Interviewer: The target is a bacterial DUF6314 domain-containing protein: MFDLWQELQKINHYHYQSQPGANSVMGWAGAGSGDVTCELDDQQTLYFKEAGQFTLQQNGYTVDTQNEFIWQRLNEHQIKLLHSRFGRNNAVELFVLSYHAETQQWISDAAHVCADDLYSSTVQWQDNAVEFSWTITGPRKQENLHYRYTR

The starting antibody Fv, with its heavy (HC) and light (LC) chains each numbered sequentially, is: VH: QVQLQESGPGLVKPSETLSLTCTVSGYFINSGYAWGWIRQPPGKGLEWIGSIDASGKTYYNPSLKTRVTISVDTSKNQFSLKLSSVTAADTAVYYCARVHEESPITVQIYNRRLDIWGQGTMVTVSS VL: QSALTQPPSASGSPGQSVTISCTGTSSNIGLGNYVSWYQQHPGKAPKLMIYEASERPSGVPDRFSGSKSGNTASLTVSGLQAEDEADYYCSSTTINNVLVFGGGTKLTVL

Modelled complex:
């Protein structure tokens, strides 16, 4: 059984690819990578601090990046993902993932609406990594993201 | 209905610290917007100084970074600018502004716009 | 030297259209960076006229329009009126999170 909560606590590195849709006015095509620092609070909240670099596909330009996700265990089969964009006390809820035993995947419950943006995602275990794919669709944007989290 | 008003001394001596406050009315400063400072030397164009976002993170113009501090006082619904070691080149009209920021969640490269501006306050650096 | 290049001046007669260009690089316009335009009358604070390259805030007349192609953004003012005489600035945020302004364009209504 793929225990996402347990595997997330062991992650030390991230790599992702971002490919905005052809008509998106937002987003950056390229790849990011770096270190993950995990901080567990109250046994049900995991702060996922990401620090590294992002390289633009078009011209190879590289920028330093920092990010923080918040994973919150709701129960054995549901984990909520939030972002601390406005600080930890004003975390933005992105979606809730539910475990599907038949596919061994964690899948977002119904497309989540944050303001006018729709979020959906799938998380699976593949090749000794947590594979995390998501799509963000809004009035003026289309983001396609593929993360690979490793130990 | 949302209004921003700059306040502070209009005259600052060279080598001293320029200190300005922006009072926000009609809106809570600790909401989701960022807050910024822009300046305009007499007869010249606009220059970004920096901003502070809702998480308290600051973004400064690299040319000013070593001399700039932007901070928020939520109890007074104000944010402030301190610019140290001023010279005559720092003489300008100083504006505060509300900053709308948008970025992809995974890459914090911001698209910013300044949707509400203060009236501006002239600061002269002269002995 | 501004990171974004605008013509220093532009002019048109009442009722005509004028287009003001804002040219940058891939790092500040060409990669999907949002471009904003500000109008500034003498002695006044700038006012946001266009954001996200082509969107108008509430209260801005529809004779103001914006577009972007490649590394160039454009502001078009149609049906020119005397009150449109002002300085116009474009802005964007670079991929290094630095907000930059163009040098400004003085628009004269003849």
């Amino acid at each position: 059984m793929f225990d996402l909560w347990q595997e997330l606590q062991k992650i030390n590195h991230y790599h992702y690819q971002s490919q905005p849709g052809a008509n998106s006015v937002m987003g950056w095509a390229g790849a990011g990578s770096g270190d993950v620092t995990c901080e567990l609070d109250d046994q049900q909240t995991l702060y996922f601090k990401e620090a590294g670099q992002f390289t633009l596909q078009q011209n190879g330009y590289t920028v330093d990046t920092q990010n923080e996700f918040i994973w919150q265990r709701l129960n054995e089969h549901q984990i909520k993902l939030l972002h601390s964009r406005f600080g930890r006390n004003n975390a933005v809820e992105l979606f809730v993932l539910s475990y599907h035993a038949e596919t061994q995947q964690w899948i977002s419950d119904a497309a989540h609406v944050c303001a006018d943006d729709l979020y959906s995602s799938t998380v699976q275990w593949q090749d000794n990594a947590v594979e995390f794919s998501w799509t963000i669709t809004g009035p003026r944007k289309q983001e396609n993201l593929h993360y690979r989290y490793t130990r | 209905q949302v209004q921003l008003q700059e306040s502070g001394p209009g005259l600052v001596k060279p080598s001293e610290t320029l200190s300005l406050t922006c009072t926000v009315s009609g809106y809570f400063i600790n909401s989701g917007y960022a807050w910024g400072w822009i300046r305009q030397p007499p007869g010249k164009g606009l220059e970004w100084i920096g901003s502070i976002d809702a998480s308290g993170k600051t973004y400064y113009n690299p040319s000013l970074k070593t001399r700039v501090t932007i901070s928020v006082d939520t109890s007074k619904n104000q944010f402030s600018l301190k610019l140290s070691s001023v010279t005559a080149a720092d003489t300008a009209v100083y504006y505060c502004a509300r900053v709308h920021e948008e970025s992809p969640i995974t890459v914090q490269i911001y698209n910013r716009r300044l949707d509400i501006w203060g009236q501006g306050t002239m600061v002269t650096v002269s002995s | 030297q501004s990171a974004l290049t605008q013509p220093p001046s532009a002019s048109g007669s009442p009722g005509q259209s004028v287009t003001i260009s804002c040219t940058g690089t891939s790092s500040n316009i060409g990669l999907g960076n949002y471009v904003s335009w500000y109008q500034q009358h003498p002695g006044k604070a700038p006012k946001l006229m266009i954001y996200e390259a082509s969107e108008r805030p509430s209260g801005v007349p529809d004779r103001f329009s914006g577009s972007k192609s490649g590394n160039t953004a454009s502001l078009t003012v149609s049906g020119l009126q005397a009150e449109d005489e002002a300085d116009y600035y474009c802005s964007s945020t670079t991929i290094n999170n630095v907000l930059v302004f163009g040098g400004g364009t003085k628009l004269t209504v003849l």

Designer: Every structure and every change in binding discussed here comes from prediction rather than measurement.

Interviewer: What happens with HC Ala54Gly, HC Pro104Tyr and LC Asn96Thr together?

Designer: The combination is predicted to be damaging. Originally, HC Ala54 in CDR-H2 rests against target Phe86, HC Pro104 in CDR-H3 meets target Met26 and Trp28, and LC Asn96 in CDR-L3 grazes target Tyr61 and Val63. The variant cannot be placed reliably on the target, so contacts cannot explain the loss. The starting design remains the incumbent.

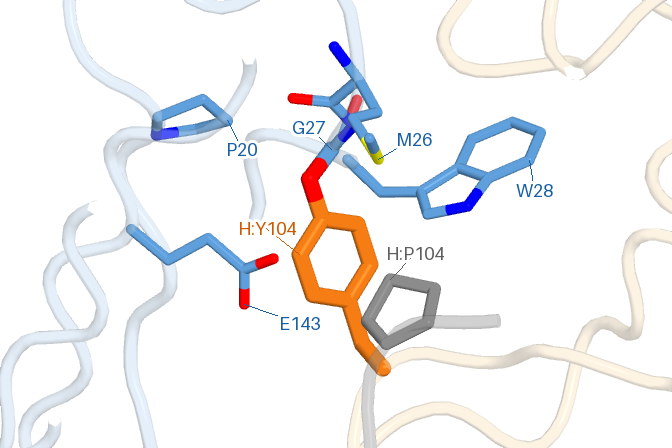
HC Pro104Tyr near target Met26, Gly27 and Trp28, with the old side chain gray, the new one orange and target residues blue. The close-ups each come from a single predicted structure, whose polar contacts are dashed; a bond that most other predictions lack is treated as absent in the text.

Interviewer: And HC Ala54Pro alone?

Designer: It is predicted to be tolerated, with essentially no change, and is not carried forward. Proline, small and nonpolar like alanine, keeps the contact with target Phe86. Elsewhere, HC Ser103 loses its backbone hydrogen bond to target Arg85, and LC Glu55 its salt bridge to target Arg140, at no evident net cost.

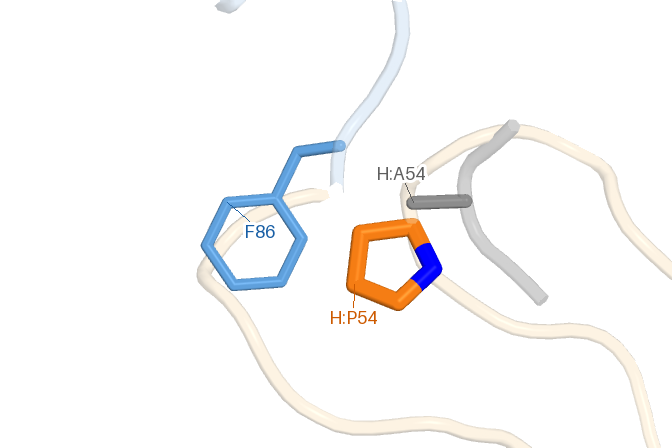
HC Ala54Pro beside target Phe86.

Interviewer: What about HC Ala54Ser with HC Tyr59Asn and HC Glu101Gln?

Designer: That variant is predicted to be damaging. It puts a hydroxyl where alanine meets target Phe86, and removes the charge of HC Glu101, which has a backbone hydrogen bond to target Arg85. HC Tyr59 has no lasting target contact to lose. Without a dependable model of the new complex, the cause stays open.

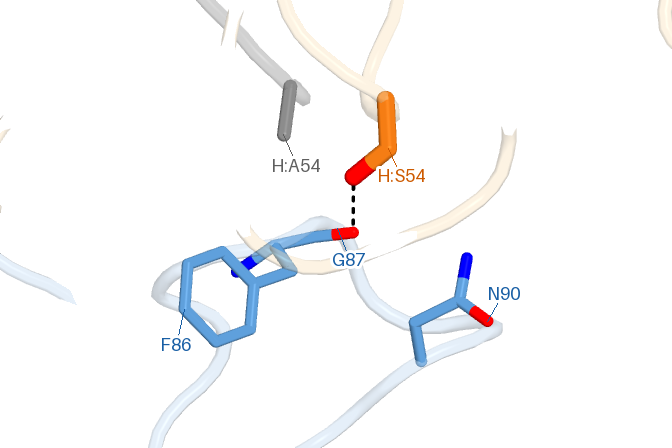
HC Ala54Ser with target Phe86, Gly87 and Asn90.

Interviewer: How do HC Thr106Phe, HC Val107Ala and LC Tyr34Pro fare?

Designer: Their predicted effect is damaging. In the incumbent's CDR-H3, HC Thr106 nestles among target Tyr16, Trp134, Leu145 and Tyr147, while HC Val107 meets target Tyr16, Trp28 and Phe54. LC Tyr34 covers target Val25 and Met26. Phenylalanine might crowd its site, alanine leave a gap, or proline distort the light chain, but no trustworthy arrangement emerges to distinguish these possibilities.

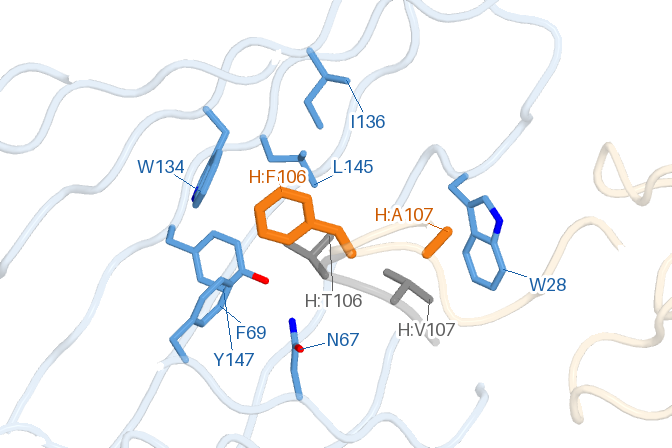
HC Thr106Phe and HC Val107Ala among target Trp28, Trp134, Leu145 and Tyr147.

Interviewer: Suppose the edits are HC Ile109Val, LC Tyr34Trp and LC Ser54Pro.

Designer: These are also predicted to be damaging. They shorten an isoleucine lying against target Trp28 and Val63, enlarge the ring beside target Val25 and Met26, and constrain CDR-L2 where it brushes target Arg140. The variant's placement is too uncertain to say which matters.

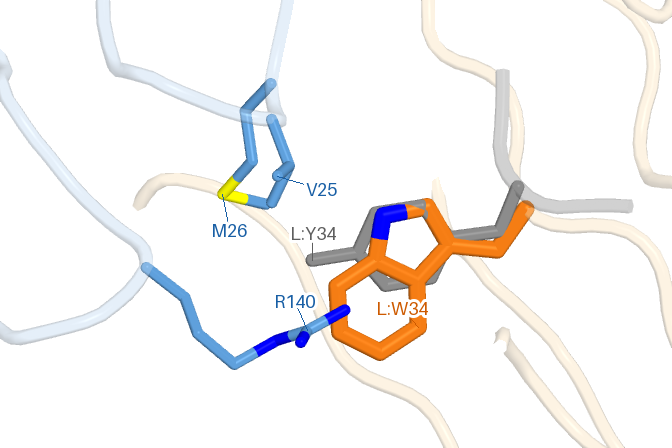
LC Tyr34Trp near target Val25, Met26 and Arg140.

Interviewer: What does LC Gly32Thr do in CDR-L1?

Designer: It is predicted to be advantageous, and this variant becomes the incumbent. Glycine only skims target Val25, whereas threonine settles against target Trp28. Giving that broad aromatic ring another neighbour plausibly helps. Elsewhere, HC Glu102 switches its salt bridge from target Lys141 to Arg140, and HC Thr106 gains a hydrogen bond to target Tyr16, although HC Ile105 loses backbone hydrogen bonds to target Asn67 and His83.

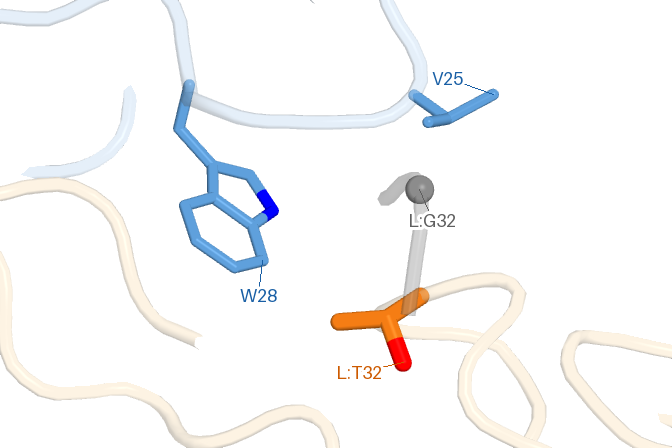
LC Gly32Thr with target Val25 and Trp28.

Interviewer: On that background, what of HC Asp53Phe, HC Ser55Ala and HC Ile105Ala?

Designer: Together they are predicted to be damaging. HC Phe53 picks up target Phe86 while HC Ala55 largely lets go of it. HC Ile105 fills a pocket of target Phe69, His83, Tyr119 and Trp134; alanine retains only Trp134 and adds a backbone hydrogen bond to target Glu143. Emptying that aromatic pocket is a likely cost, though the edit is not isolated.

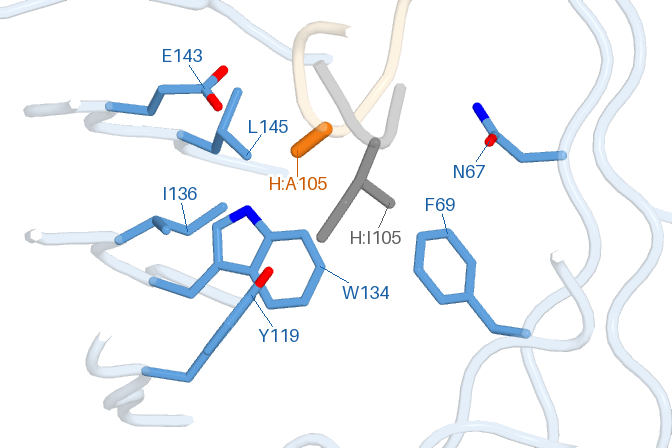
HC Ile105Ala among target Phe69, Tyr119, Trp134 and Glu143.

Interviewer: How about HC Pro104Asp in CDR-H3?

Designer: This edit is predicted to be advantageous and joins LC Gly32Thr in the incumbent. The contacts do not explain why. Proline touches target Gly27 and Trp28, while aspartate keeps only Gly27 and sits near the like charge of target Glu143. HC Thr106 also loses its backbone hydrogen bond to target Tyr16, and HC Ile109 its contact with target Val63.

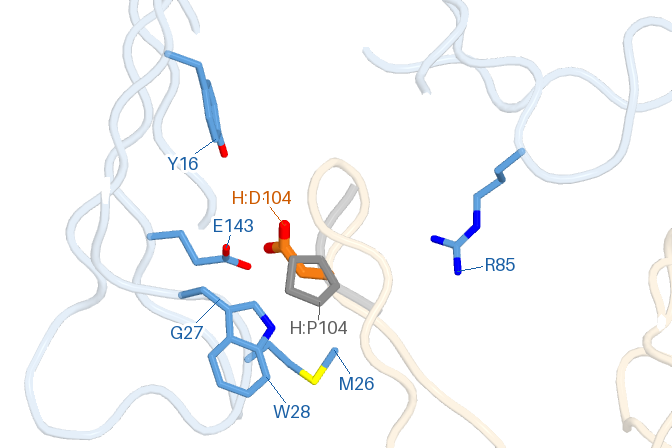
HC Pro104Asp near target Gly27, Trp28, Arg85 and Glu143.

Interviewer: And HC Asp104Glu at the same position?

Designer: The longer acid is predicted to be damaging, so aspartate stays. Both touch target Gly27 and lie near target Glu143, and LC Tyr34 even gains contact with target Trp28. Since the charge is unchanged, aspartate's shorter reach may suit the loop better, but the contacts leave that unresolved.

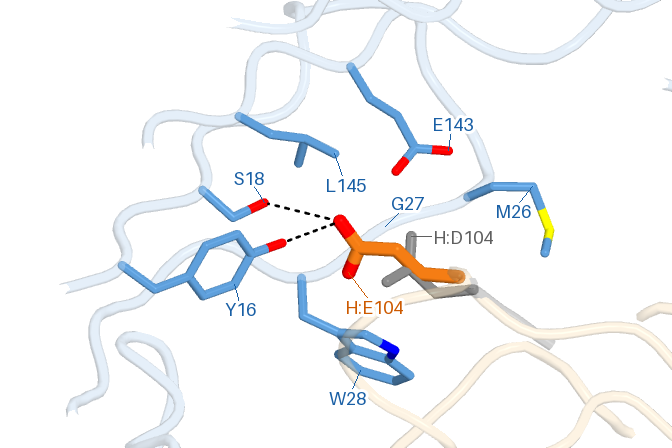
HC Asp104Glu with target Gly27, Trp28 and Glu143.

Interviewer: What comes of LC Ser26Leu in CDR-L1?

Designer: It is predicted to be damaging. Serine hydrogen-bonds to target Tyr61, while leucine lacks a hydroxyl and finds no stable partner. Losing that bond probably outweighs the contact LC Leu31 gains with target Gln58.

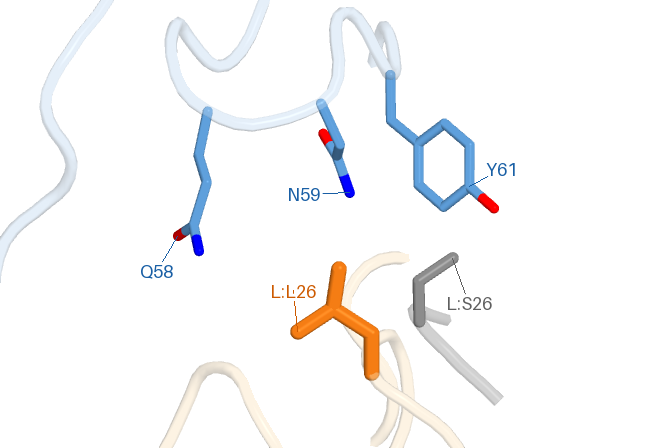
LC Ser26Leu near target Gln58, Asn59 and Tyr61.

Interviewer: And HC Glu102Asp?

Designer: Shortening this CDR-H3 acid is predicted to be damaging. It still lies against target Met26, but its salt bridge moves from target Arg140 back to Lys141. New contacts from LC Tyr34 to target Met26 and LC Ile95 to target Leu56 apparently do not compensate. Glutamate's length may allow the better pairing with arginine.

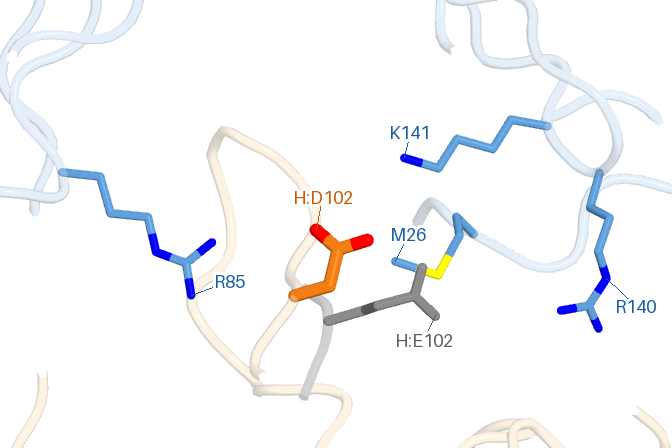
HC Glu102Asp with target Met26, Arg140 and Lys141.

Interviewer: What happens with HC Ser31Asp, HC Gly32Arg and HC Glu101Tyr?

Designer: The set is predicted to be advantageous, and all three enter the incumbent. None of the replaced residues has a persistent target contact in the previous incumbent. Now, in CDR-H1, HC Asp31 hydrogen-bonds to target Asn90 and HC Arg32 lies against target Phe86. HC Tyr101 contacts target Arg85 and Phe86 and hydrogen-bonds to the Arg85 backbone. The flat groups of arginine and tyrosine suit such neighbours, so covering this target loop plausibly helps, though no single edit can take the credit.

Elsewhere, backbone hydrogen bonds form from HC Asp104 to target Arg85 and from HC Ile105 to target Asn67, while HC Thr106, HC Gln108 and LC Ser26 lose hydrogen bonds to target Tyr16, Asn67 and Tyr61, respectively.

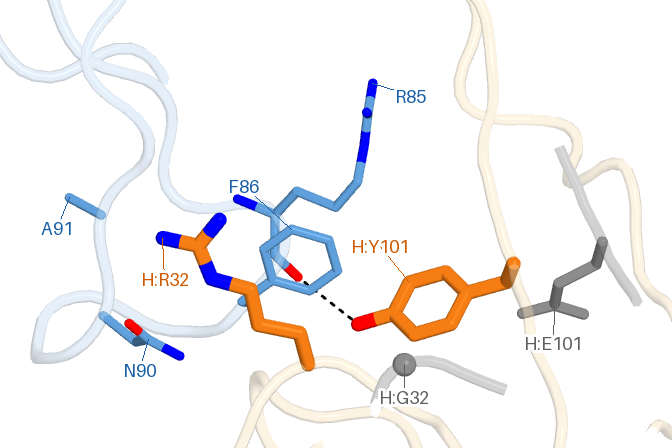
HC Glu101Tyr and HC Gly32Arg beside target Arg85, Phe86 and Asn90.

Interviewer: How do HC Glu102Tyr, HC Ser103Trp and HC Gln108Tyr compare?

Designer: They are predicted to be severely damaging. HC Tyr102 touches target Met26 and Lys141 but forfeits the salt bridge to target Arg140. HC Trp103 trades serine's hydrogen bonds to target Arg85 for packing against target His83, Arg85 and Leu94. HC Tyr108 leaves target Asn67 for His83 and Arg85, hydrogen-bonding to the histidine. Neighbouring HC Tyr101 and HC Asp104 lose contacts too. The added bulk seems a poor substitute for this polar network.

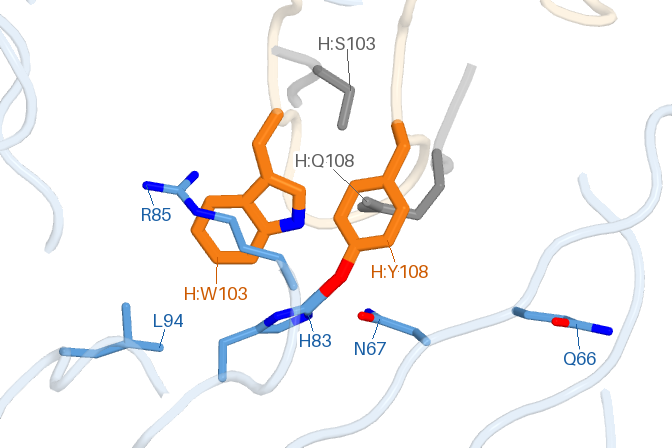
HC Gln108Tyr and HC Ser103Trp near target Asn67, His83, Arg85 and Leu94.

Interviewer: What about HC Asp104Tyr with LC Leu31Glu and LC Tyr34Ser?

Designer: Here too the predicted effect is strongly damaging. The binder shifts, and HC Tyr104 leaves target Gly27 for Arg85, Val92, Leu94, Cys114 and Tyr119. Where LC Leu31 rests on target Leu56 and Gln58, glutamate scarcely reaches Gln58, and LC Ser34 loses tyrosine's faint contact with target Trp28. HC Ile105 also parts from target His83 and Leu94, and HC Glu102 approaches the like-charged target Asp117. Both the shift and the lost hydrophobic contacts may contribute.

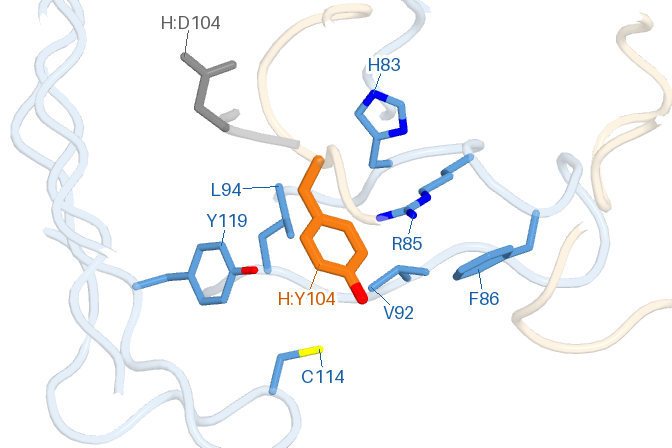
HC Asp104Tyr, with the old binder laid onto the new pose, near target His83, Arg85, Leu94 and Tyr119.

Interviewer: Which design is best overall?

Designer: The incumbent carrying HC Ser31Asp, HC Gly32Arg, HC Glu101Tyr, HC Pro104Asp and LC Gly32Thr: VH: QVQLQESGPGLVKPSETLSLTCTVSGYFINDRYAWGWIRQPPGKGLEWIGSIDASGKTYYNPSLKTRVTISVDTSKNQFSLKLSSVTAADTAVYYCARVHYESDITVQIYNRRLDIWGQGTMVTVSS VL: QSALTQPPSASGSPGQSVTISCTGTSSNIGLTNYVSWYQQHPGKAPKLMIYEASERPSGVPDRFSGSKSGNTASLTVSGLQAEDEADYYCSSTTINNVLVFGGGTKLTVL

It is predicted to bind far better than the start, with moderate confidence in the modelled interface.

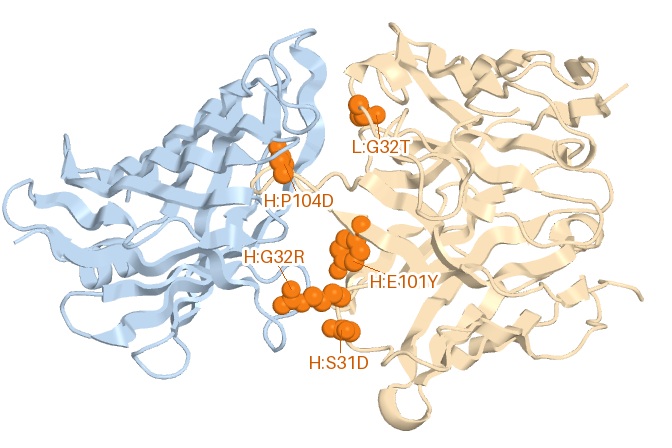
The whole final complex, with the target pale blue, the binder pale orange and side chains that differ from the start as orange spheres.

Interviewer: So what does this target want from a binder?

Designer: The predictions favor a largely hydrophobic centre of branched side chains: HC Ile105 against target Phe69 and Trp134, HC Thr106 against target Tyr16, and HC Val107, HC Ile109, LC Thr32 and LC Ile95 around target Trp28. At the edges, they favor HC Glu102 reaching target Arg140, small polar HC Ser103 bonding to target Arg85, and HC Asp31, HC Arg32 and HC Tyr101 as a group along the target's Arg85 to Asn90 loop. At HC 104, they prefer aspartate to proline or glutamate.

They disfavor shortening HC Glu102 or putting leucine at LC 26. With less certainty, because those edits come in groups, they also argue against shrinking HC Ile105, placing a charge at LC 31, or replacing the polar residues at HC 102 to 104 and 108 with large aromatics.